Researcher: The target is a YopX family protein from an unclassified Psychrobacillus, and the binder is a nanobody, each numbered straight along its chain.
Target sequence: MKYKFRAWDTALNLWIAWEEMIRGDLSYYFSNDRYVMSGFTGIKDCRGVDIYEHDLIFHYHSNIDLRLSGIVEFKVDWSGFYFAGNRRLNTNTRYEVLGDQFLNPELIQKEKIT
Starting nanobody, the first parent sequence: QVQLQESGGGLVQAGGSLRLSCAASGSISGLLSMGWYRQAPGKLRELVAAITSFGGTNYADSVKGRFTISRDNAKNTVYLQMNSLKAEDTAVYYCNAEILRGSKADEYWGQGTQVTVSS

The two are predicted to dock like this:
């Protein structure tokens, strides 16, 4: 399935998987501000892990020794998923999912410091 | 329409263990989650542990590594195994269930069971 989501439950502080939502009532999850919806980007990281909105991802550009990390976001004006400012996600790049902004807020602070 | 029956509370010495149980009866179709909350005198009720209908779990930071939530689907019962208990764990513990009814989640609560940890 190319199009799927997961939902951050702000009351229970856990992720609700797509498979759980579709066995229930999708309109409940999408219509309730308790849940923060995170879209699947269509891209897997180097370990086969699905990359979602709100994930913290890493890319090492070995040719120029450049290390990039950032939160995945969907940019409406550019119709795509981006990280590290203006870097568009694509299928030809090796990424690593480090965590996400909800479960791993401490990783976000460390990346900003460095 | 849904009743939650808690058991297993009591008095225990610091470092000890207790196992709380919460049995759900009645119409539980549409169950979203079950969990445990606690409230000490003069404090707000706080989430201790939750388990979703598909087995996802979360814990308050203060109990991680010491408490384990689990669910027996056949008995519609949720358990809280409480190890390495501390005086700070003293509270009334409440079972909670969230059940989707139409487009809204209804919440159900047990009457609470007292846990007292003596030093």
């Amino acid at each position: 399935m190319k199009y799927k989501f997961r939902a951050w439950d702000t009351a229970l502080n856990l992720w609700i998987a797509w498979e759980e939502m579709i066995r229930g009532d999708l309109s409940y999850y999408f219509s309730n501000d308790r849940y923060v919806m995170s879209g699947f980007t269509g891209i897997k990281d180097c370990r086969g892990v699905d990359i979602y909105e709100h994930d913290l991802i890493f890319h090492y550009h070995s040719n120029i020794d450049l290390r990039l990390s950032g939160i995945v976001e969907f940019k409406v004006d550019w119709s795509g998923f981006y990280f590290a400012g203006n870097r568009r996600l694509n299928t030809n790049t090796r990424y690593e999912v480090l965590g996400d902004q909800f479960l791993n807020p401490e990783l976000i602070q460390k990346e900003k410091i460095t | 329409q849904v009743q939650l029956q808690e058991s297993g509370g009591g008095l225990v010495q610091a470092g000890g263990s207790l196992r709380l149980s919460c049995a759900a009866s009645g119409s539980i179709s549409g169950l979203l989650s079950m969990g445990w909350y606690r409230q000490a005198p003069g404090k707000l009720r706080e989430l201790v542990a939750a388990i979703t209908s598909f087995g996802g779990t979360n814990y308050a930071d203060s109990v991680k590594g010491r408490f384990t939530i689990s669910r027996d689907n056949a008995k519609n019962t949720v358990y809280l195994q409480m190890n390495s208990l501390k005086a700070e764990d003293t509270a009334v513990y409440y079972c909670n269930a969230e059940i989707l009814r139409g487009s809204k989640a209804d919440e159900y609560w047990g009457q609470g069971t007292q846990v007292t940890v003596s030093s």

Modeller: All the structures here, and every effect on binding, come from a prediction model; none was measured in a laboratory.

Researcher: If you have time, could you check for me whether Glu98Ile, in CDR3, gives the target a stronger partner than the parent sequence?

Modeller: No, a much weaker one is predicted. In the parent, the binder's Glu98 forms a salt bridge with the target's Arg34. With Ile98 the model no longer settles on a binding pose. Isoleucine has no charge to offer an arginine, which probably explains much of the loss. The parent stays.

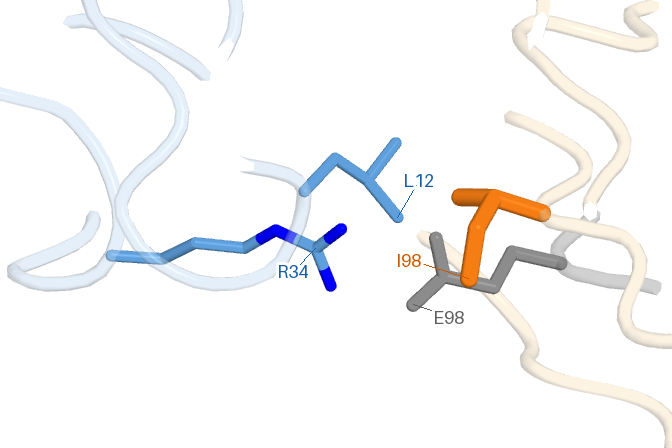
Glu98Ile in close-up, old side chain gray and new one orange, with the target's Leu12 and Arg34 in blue. These views use one predicted model apiece and draw its polar contacts as dashes; the discussion ignores those that don't recur across predictions.

Researcher: With Asn58Tyr, in CDR2, is binding to the target tightened or loosened?

Modeller: Loosened, by the model's reckoning. Asn58's side chain hydrogen-bonds to the backbone of the target's Leu12 and Asn13 and rests against Asn13 and Leu14. Tyr58 touches all three residues but makes no hydrogen bond. Its extra bulk seemingly doesn't repay that loss. The parent is unchanged.

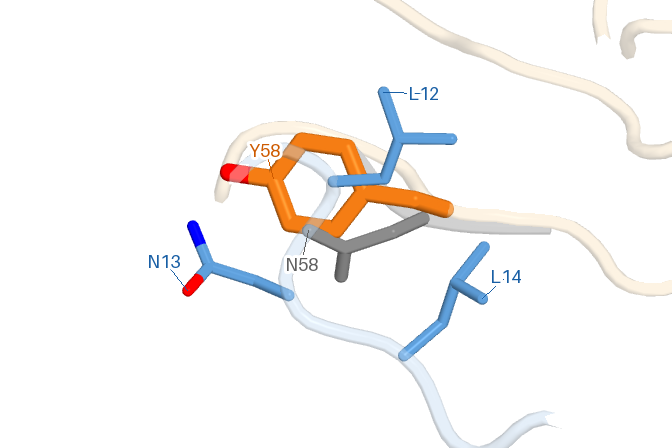
Asn58Tyr beside the target's Leu12, Asn13 and Leu14.

Researcher: Does Ile28Thr, in CDR1, leave binding intact?

Modeller: Yes, essentially untouched in the prediction. Neither Ile28 nor Thr28 has a steady contact with the target, so a change from greasy to polar probably has little to act on. The swap isn't carried forward.

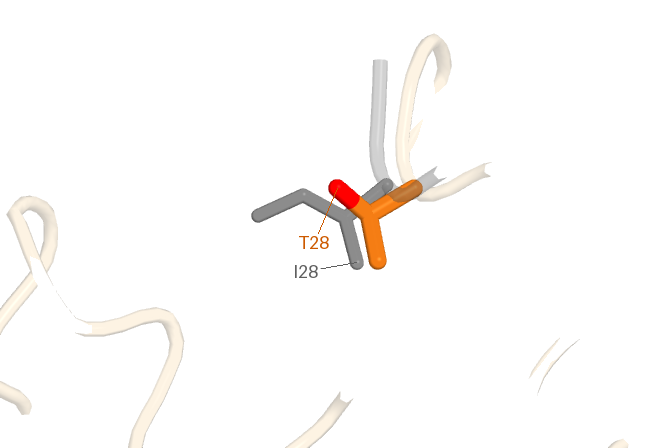
Ile28Thr on the binder, with no target residue close enough to be drawn.

Researcher: Estimate whether Gly102Arg, in CDR3, improves, impairs, or maintains binding.

Modeller: Likely maintains. Gly102 only brushes the target's Asp25, and Arg102 finds no steady contact of its own. Neighbouring Ser103 gains a hydrogen bond to Asp25, yet the predicted binding hardly moves. We keep the same parent sequence.

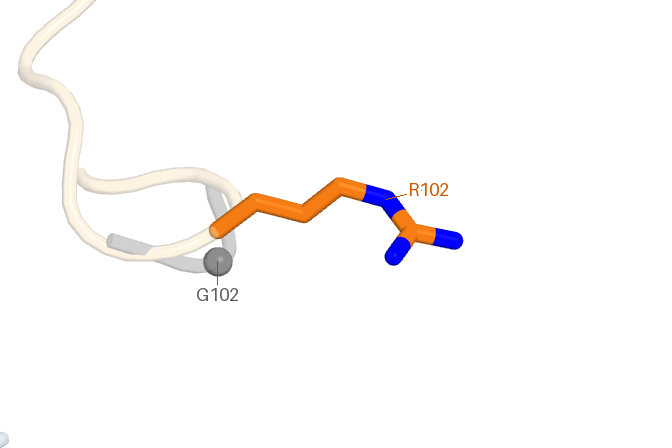
Gly102Arg on the binder, with no target residue close enough to be drawn.

Researcher: Could you check a triple variant too: Leu32Tyr in CDR1, Phe54Trp in CDR2 and Glu98His in CDR3? Is it a stronger partner for the target?

Modeller: No, a far weaker one is expected, with no dependable pose. In the parent, Leu32 packs against the target's Tyr28, Phe54 covers Glu20 and Arg23, and Glu98 pairs with Arg34. Losing the negative charge at 98 may well contribute, as in the isoleucine variant, but the three swaps can't be separated. The parent stands.

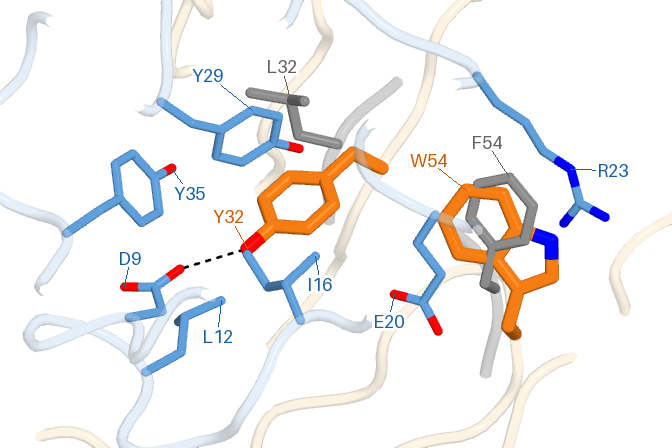
Leu32Tyr and Phe54Trp, with target residues including Asp9, Leu12, Glu20, Arg23, Tyr29 and Tyr35.

Researcher: Take Phe54Gln alone, in CDR2. Is binding tightened or loosened?

Modeller: Loosened, and heavily, in the prediction. Phe54 lies over the target's Glu20 and Arg23; with Gln54 the modelled complex loses its definition. Glutamine is polar and lacks the aromatic ring, so it probably can't replace that packing. The swap is dropped.

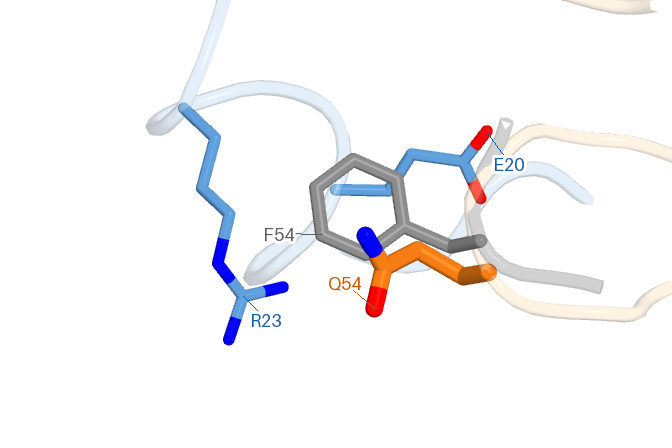
Phe54Gln near the target's Glu20 and Arg23.

Researcher: Does Ala50Ser, a small swap in CDR2, leave binding intact?

Modeller: No, the model expects it to impair binding badly. Ala50 nestles against the target's Leu12, and no trustworthy pose emerges with Ser50. A hydroxyl facing a greasy leucine is a plausible cost, though the size of the drop is more than the contacts explain. The parent remains.

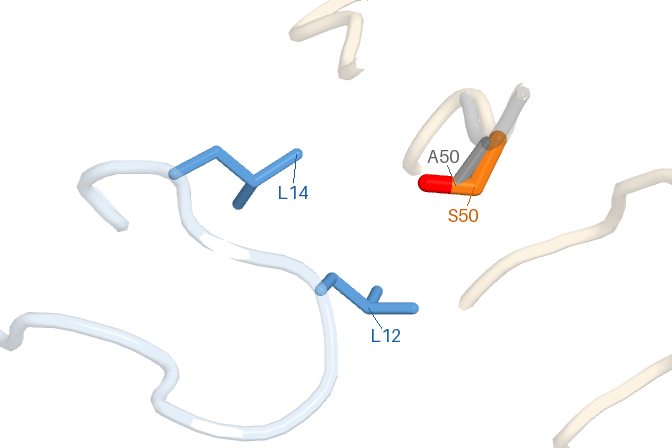
Ala50Ser laid onto the earlier design's pose, with the target's Leu12 and Leu14.

Researcher: Estimate the effect of Asn58Phe in CDR2 together with Leu100Lys and Ala105Phe in CDR3.

Modeller: Likely a severe impairment. Asn58 supplies the hydrogen bonds to the backbone of the target's Leu12 and Asn13, Leu100 packs on Asp25 and Tyr28, and Ala105 also sits against Tyr28. The variant gives no reliable pose. Phenylalanine can't hydrogen-bond through its side chain, which may be part of it, but the blame can't be divided. No change of parent.

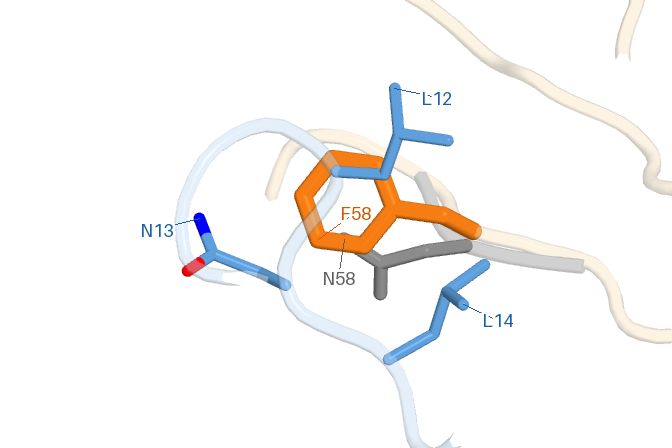
Asn58Phe laid onto the earlier design's pose, with the target's Leu12, Asn13 and Leu14.

Researcher: And Asn58Asp by itself: a stronger partner for the target, or not?

Modeller: No, a much weaker one, according to the model. Asparagine and aspartate are nearly the same size, but the swap adds a negative charge where Asn58 had bonded to the backbone of the target's Leu12 and Asn13 and packed by Leu14. That charge is probably unwelcome there. The pose is lost, and the parent stays.

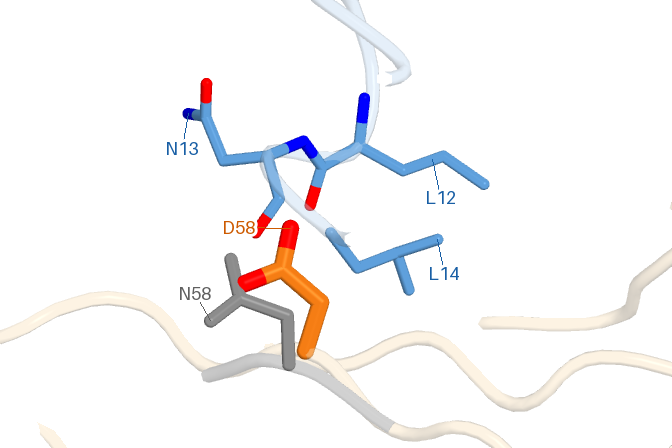
Asn58Asp laid onto the earlier design's pose, with the target's Leu12, Asn13 and Leu14.

Researcher: With Gly56Thr, in CDR2, is binding tightened or loosened?

Modeller: Tightened, by the look of the prediction. Gly56 just grazes the target's Leu14, while Thr56 packs against it. Glycine has no side chain, so the likely gain is simply added contact surface. This variant becomes the parent sequence.

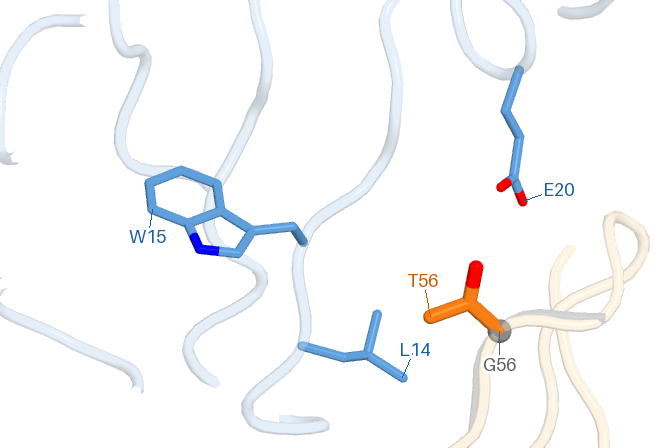
Gly56Thr near the target's Leu14, Trp15 and Glu20.

Researcher: On that new parent, does a CDR2 triple of Ser53Lys, Phe54Tyr and Asn58Trp leave binding intact?

Modeller: No, it is predicted to impair it severely, and the pose dissolves. Ser53 had only skimmed the target's Glu20, but Phe54 packs on Glu20 and Arg23, and Asn58 holds the backbone of Leu12 and Asn13. Tryptophan is far bulkier than asparagine, one possible cause among three. The Thr56 parent is kept.

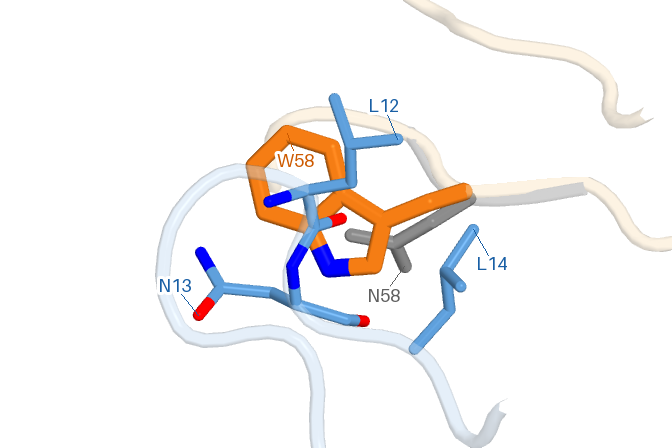
Asn58Trp laid onto the earlier design's pose, with the target's Leu12, Asn13 and Leu14.

Researcher: Estimate whether Ser53Trp alone improves, impairs, or maintains binding.

Modeller: Likely improves. Ser53's faint touch on the target's Glu20 gives way to a hydrogen bond from Trp53's backbone to Glu20, and the side chain packs on Arg23. A large aromatic surface beside the arginine probably helps. Trp53 joins Thr56 in the parent sequence.

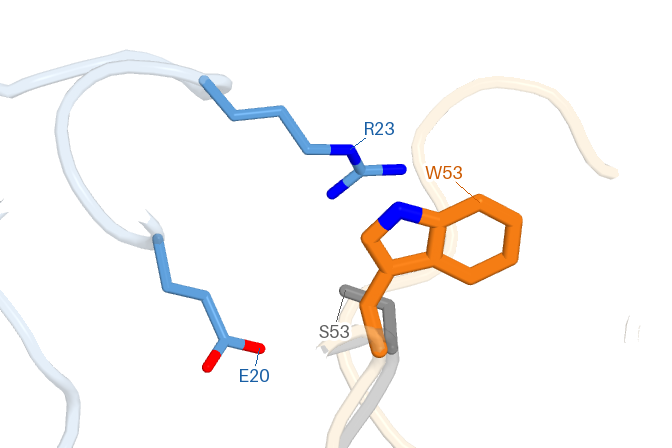
Ser53Trp near the target's Glu20 and Arg23.

Researcher: Could you check Ser33Met in CDR1 with Trp53Gln and Asn58Trp in CDR2? Does the target get a stronger partner?

Modeller: No, a far weaker one is computed, without a convincing pose. Ser33 had merely grazed the target's Leu12, Trp53 had been packing on Arg23, and Asn58 had been bonded to the backbone of Leu12 and Asn13. Glutamine gives up Trp53's aromatic surface, perhaps one cost of several. The parent is retained.

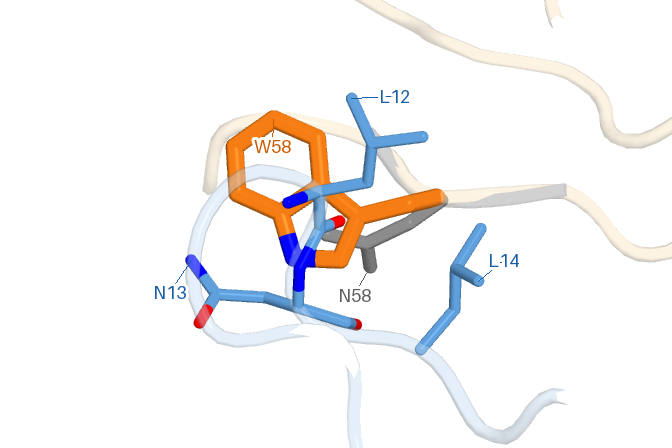
Asn58Trp laid onto the earlier design's pose, with the target's Leu12, Asn13 and Leu14.

Researcher: With Leu100Tyr, in CDR3, is binding tightened or loosened?

Modeller: Loosened, by a wide margin in the prediction. Oddly, Tyr100 keeps Leu100's packing on the target's Asp25 and Tyr28 and adds a hydrogen bond to Asp25. The contacts don't explain the fall. The parent holds.

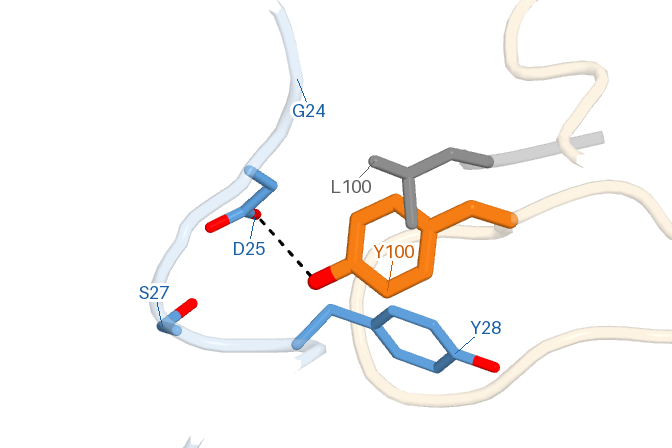
Leu100Tyr near the target's Gly24, Asp25, Ser27 and Tyr28.

Researcher: Does combining Leu32Lys in CDR1 with Asn58Gly and Tyr59Phe in CDR2 leave binding intact?

Modeller: Yes, and the model expects it to improve. Leu32 packed on the target's Tyr28 alone; Lys32 forms a salt bridge with Asp9, hydrogen-bonds to Tyr35 and packs on Tyr28, Tyr29 and Tyr35, despite lying near the like-charged Arg34. Gly58 gives up Asn58's hydrogen bonds, while Phe59, at a position with no steady contact before, makes a backbone hydrogen bond to Asn13. Lysine's positive charge beside Asp9 is a likely contributor, but the trio can't be untangled. All three swaps enter the parent sequence.

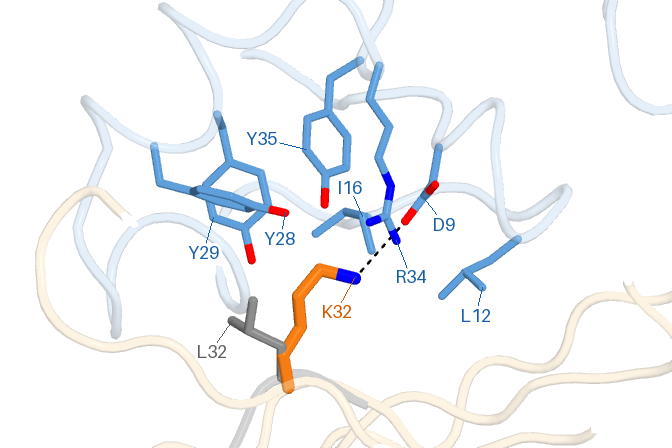
Leu32Lys among target residues including Asp9, Tyr28, Tyr29, Arg34 and Tyr35.

Researcher: Estimate what Lys32Phe, Phe54Leu and Gly58Asn do together on that parent.

Modeller: Likely impair binding. Phe32 has no steady contact, so the salt bridge to the target's Asp9 goes. Leu54 still packs on Glu19 and Glu20 but no longer on Arg23. Asn58 regains its hydrogen bonds to the backbone of Leu12 and Asn13, yet Phe59 loses its own to Asn13. Losing lysine's charge probably matters, though the swaps came together. The parent is unchanged.

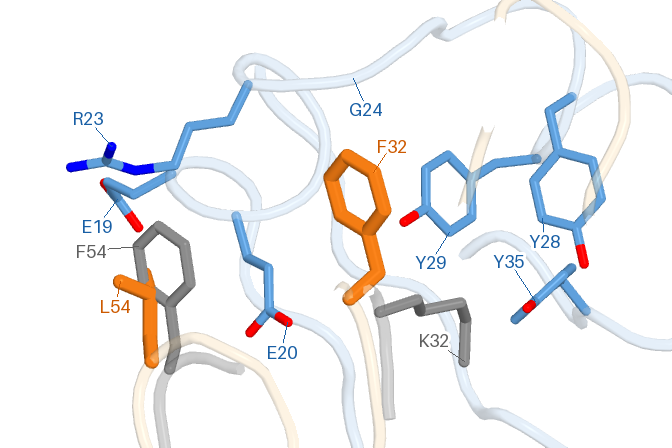
Lys32Phe and Phe54Leu, with target residues including Glu19, Glu20, Arg23, Tyr28, Tyr29 and Tyr35.

Researcher: So which sequence is the overall best?

Modeller: The one carrying Leu32Lys, Ser53Trp, Gly56Thr, Asn58Gly and Tyr59Phe. It is predicted to bind far better than the starting nanobody, with moderate confidence in its interface.
Best design: QVQLQESGGGLVQAGGSLRLSCAASGSISGLKSMGWYRQAPGKLRELVAAITWFGTTGFADSVKGRFTISRDNAKNTVYLQMNSLKAEDTAVYYCNAEILRGSKADEYWGQGTQVTVSS

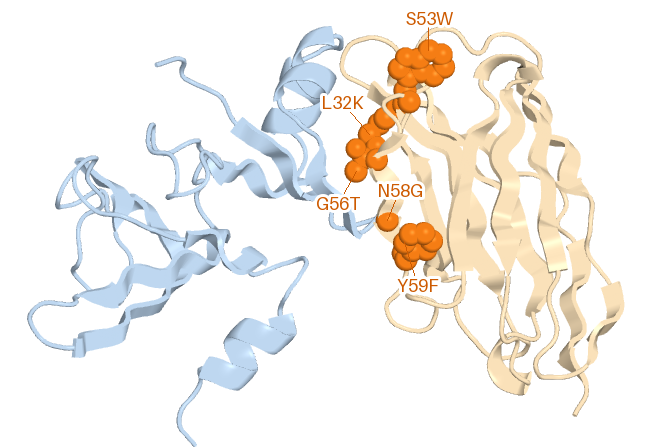
The whole final complex, target pale blue and binder pale orange, with the side chains that differ from the start as orange spheres.

Researcher: What does this target want from a binder?

Modeller: The predictions favor a negative charge at 98 to meet the target's Arg34; neutral isoleucine fares badly there. At 54 they favor phenylalanine over Glu20 and Arg23, and glutamine is one to avoid. Tryptophan at 53 adds packing on Arg23, and threonine at 56 helped when introduced against Leu14. Position 50 should stay a small, nonpolar alanine beside Leu12, and position 100 a leucine, since even tyrosine, with good contacts, scores poorly.

At 32, lysine looks promising near Asp9 and the tyrosines, but it was only tried alongside other swaps. Position 58 is subtler: aspartate and tyrosine both hurt on their own, and phenylalanine and tryptophan appeared only in failing combinations. Asparagine serves well, while glycine is acceptable at least alongside Lys32 and Phe59. Positions 28 and 102 seem tolerant, judging by one swap each.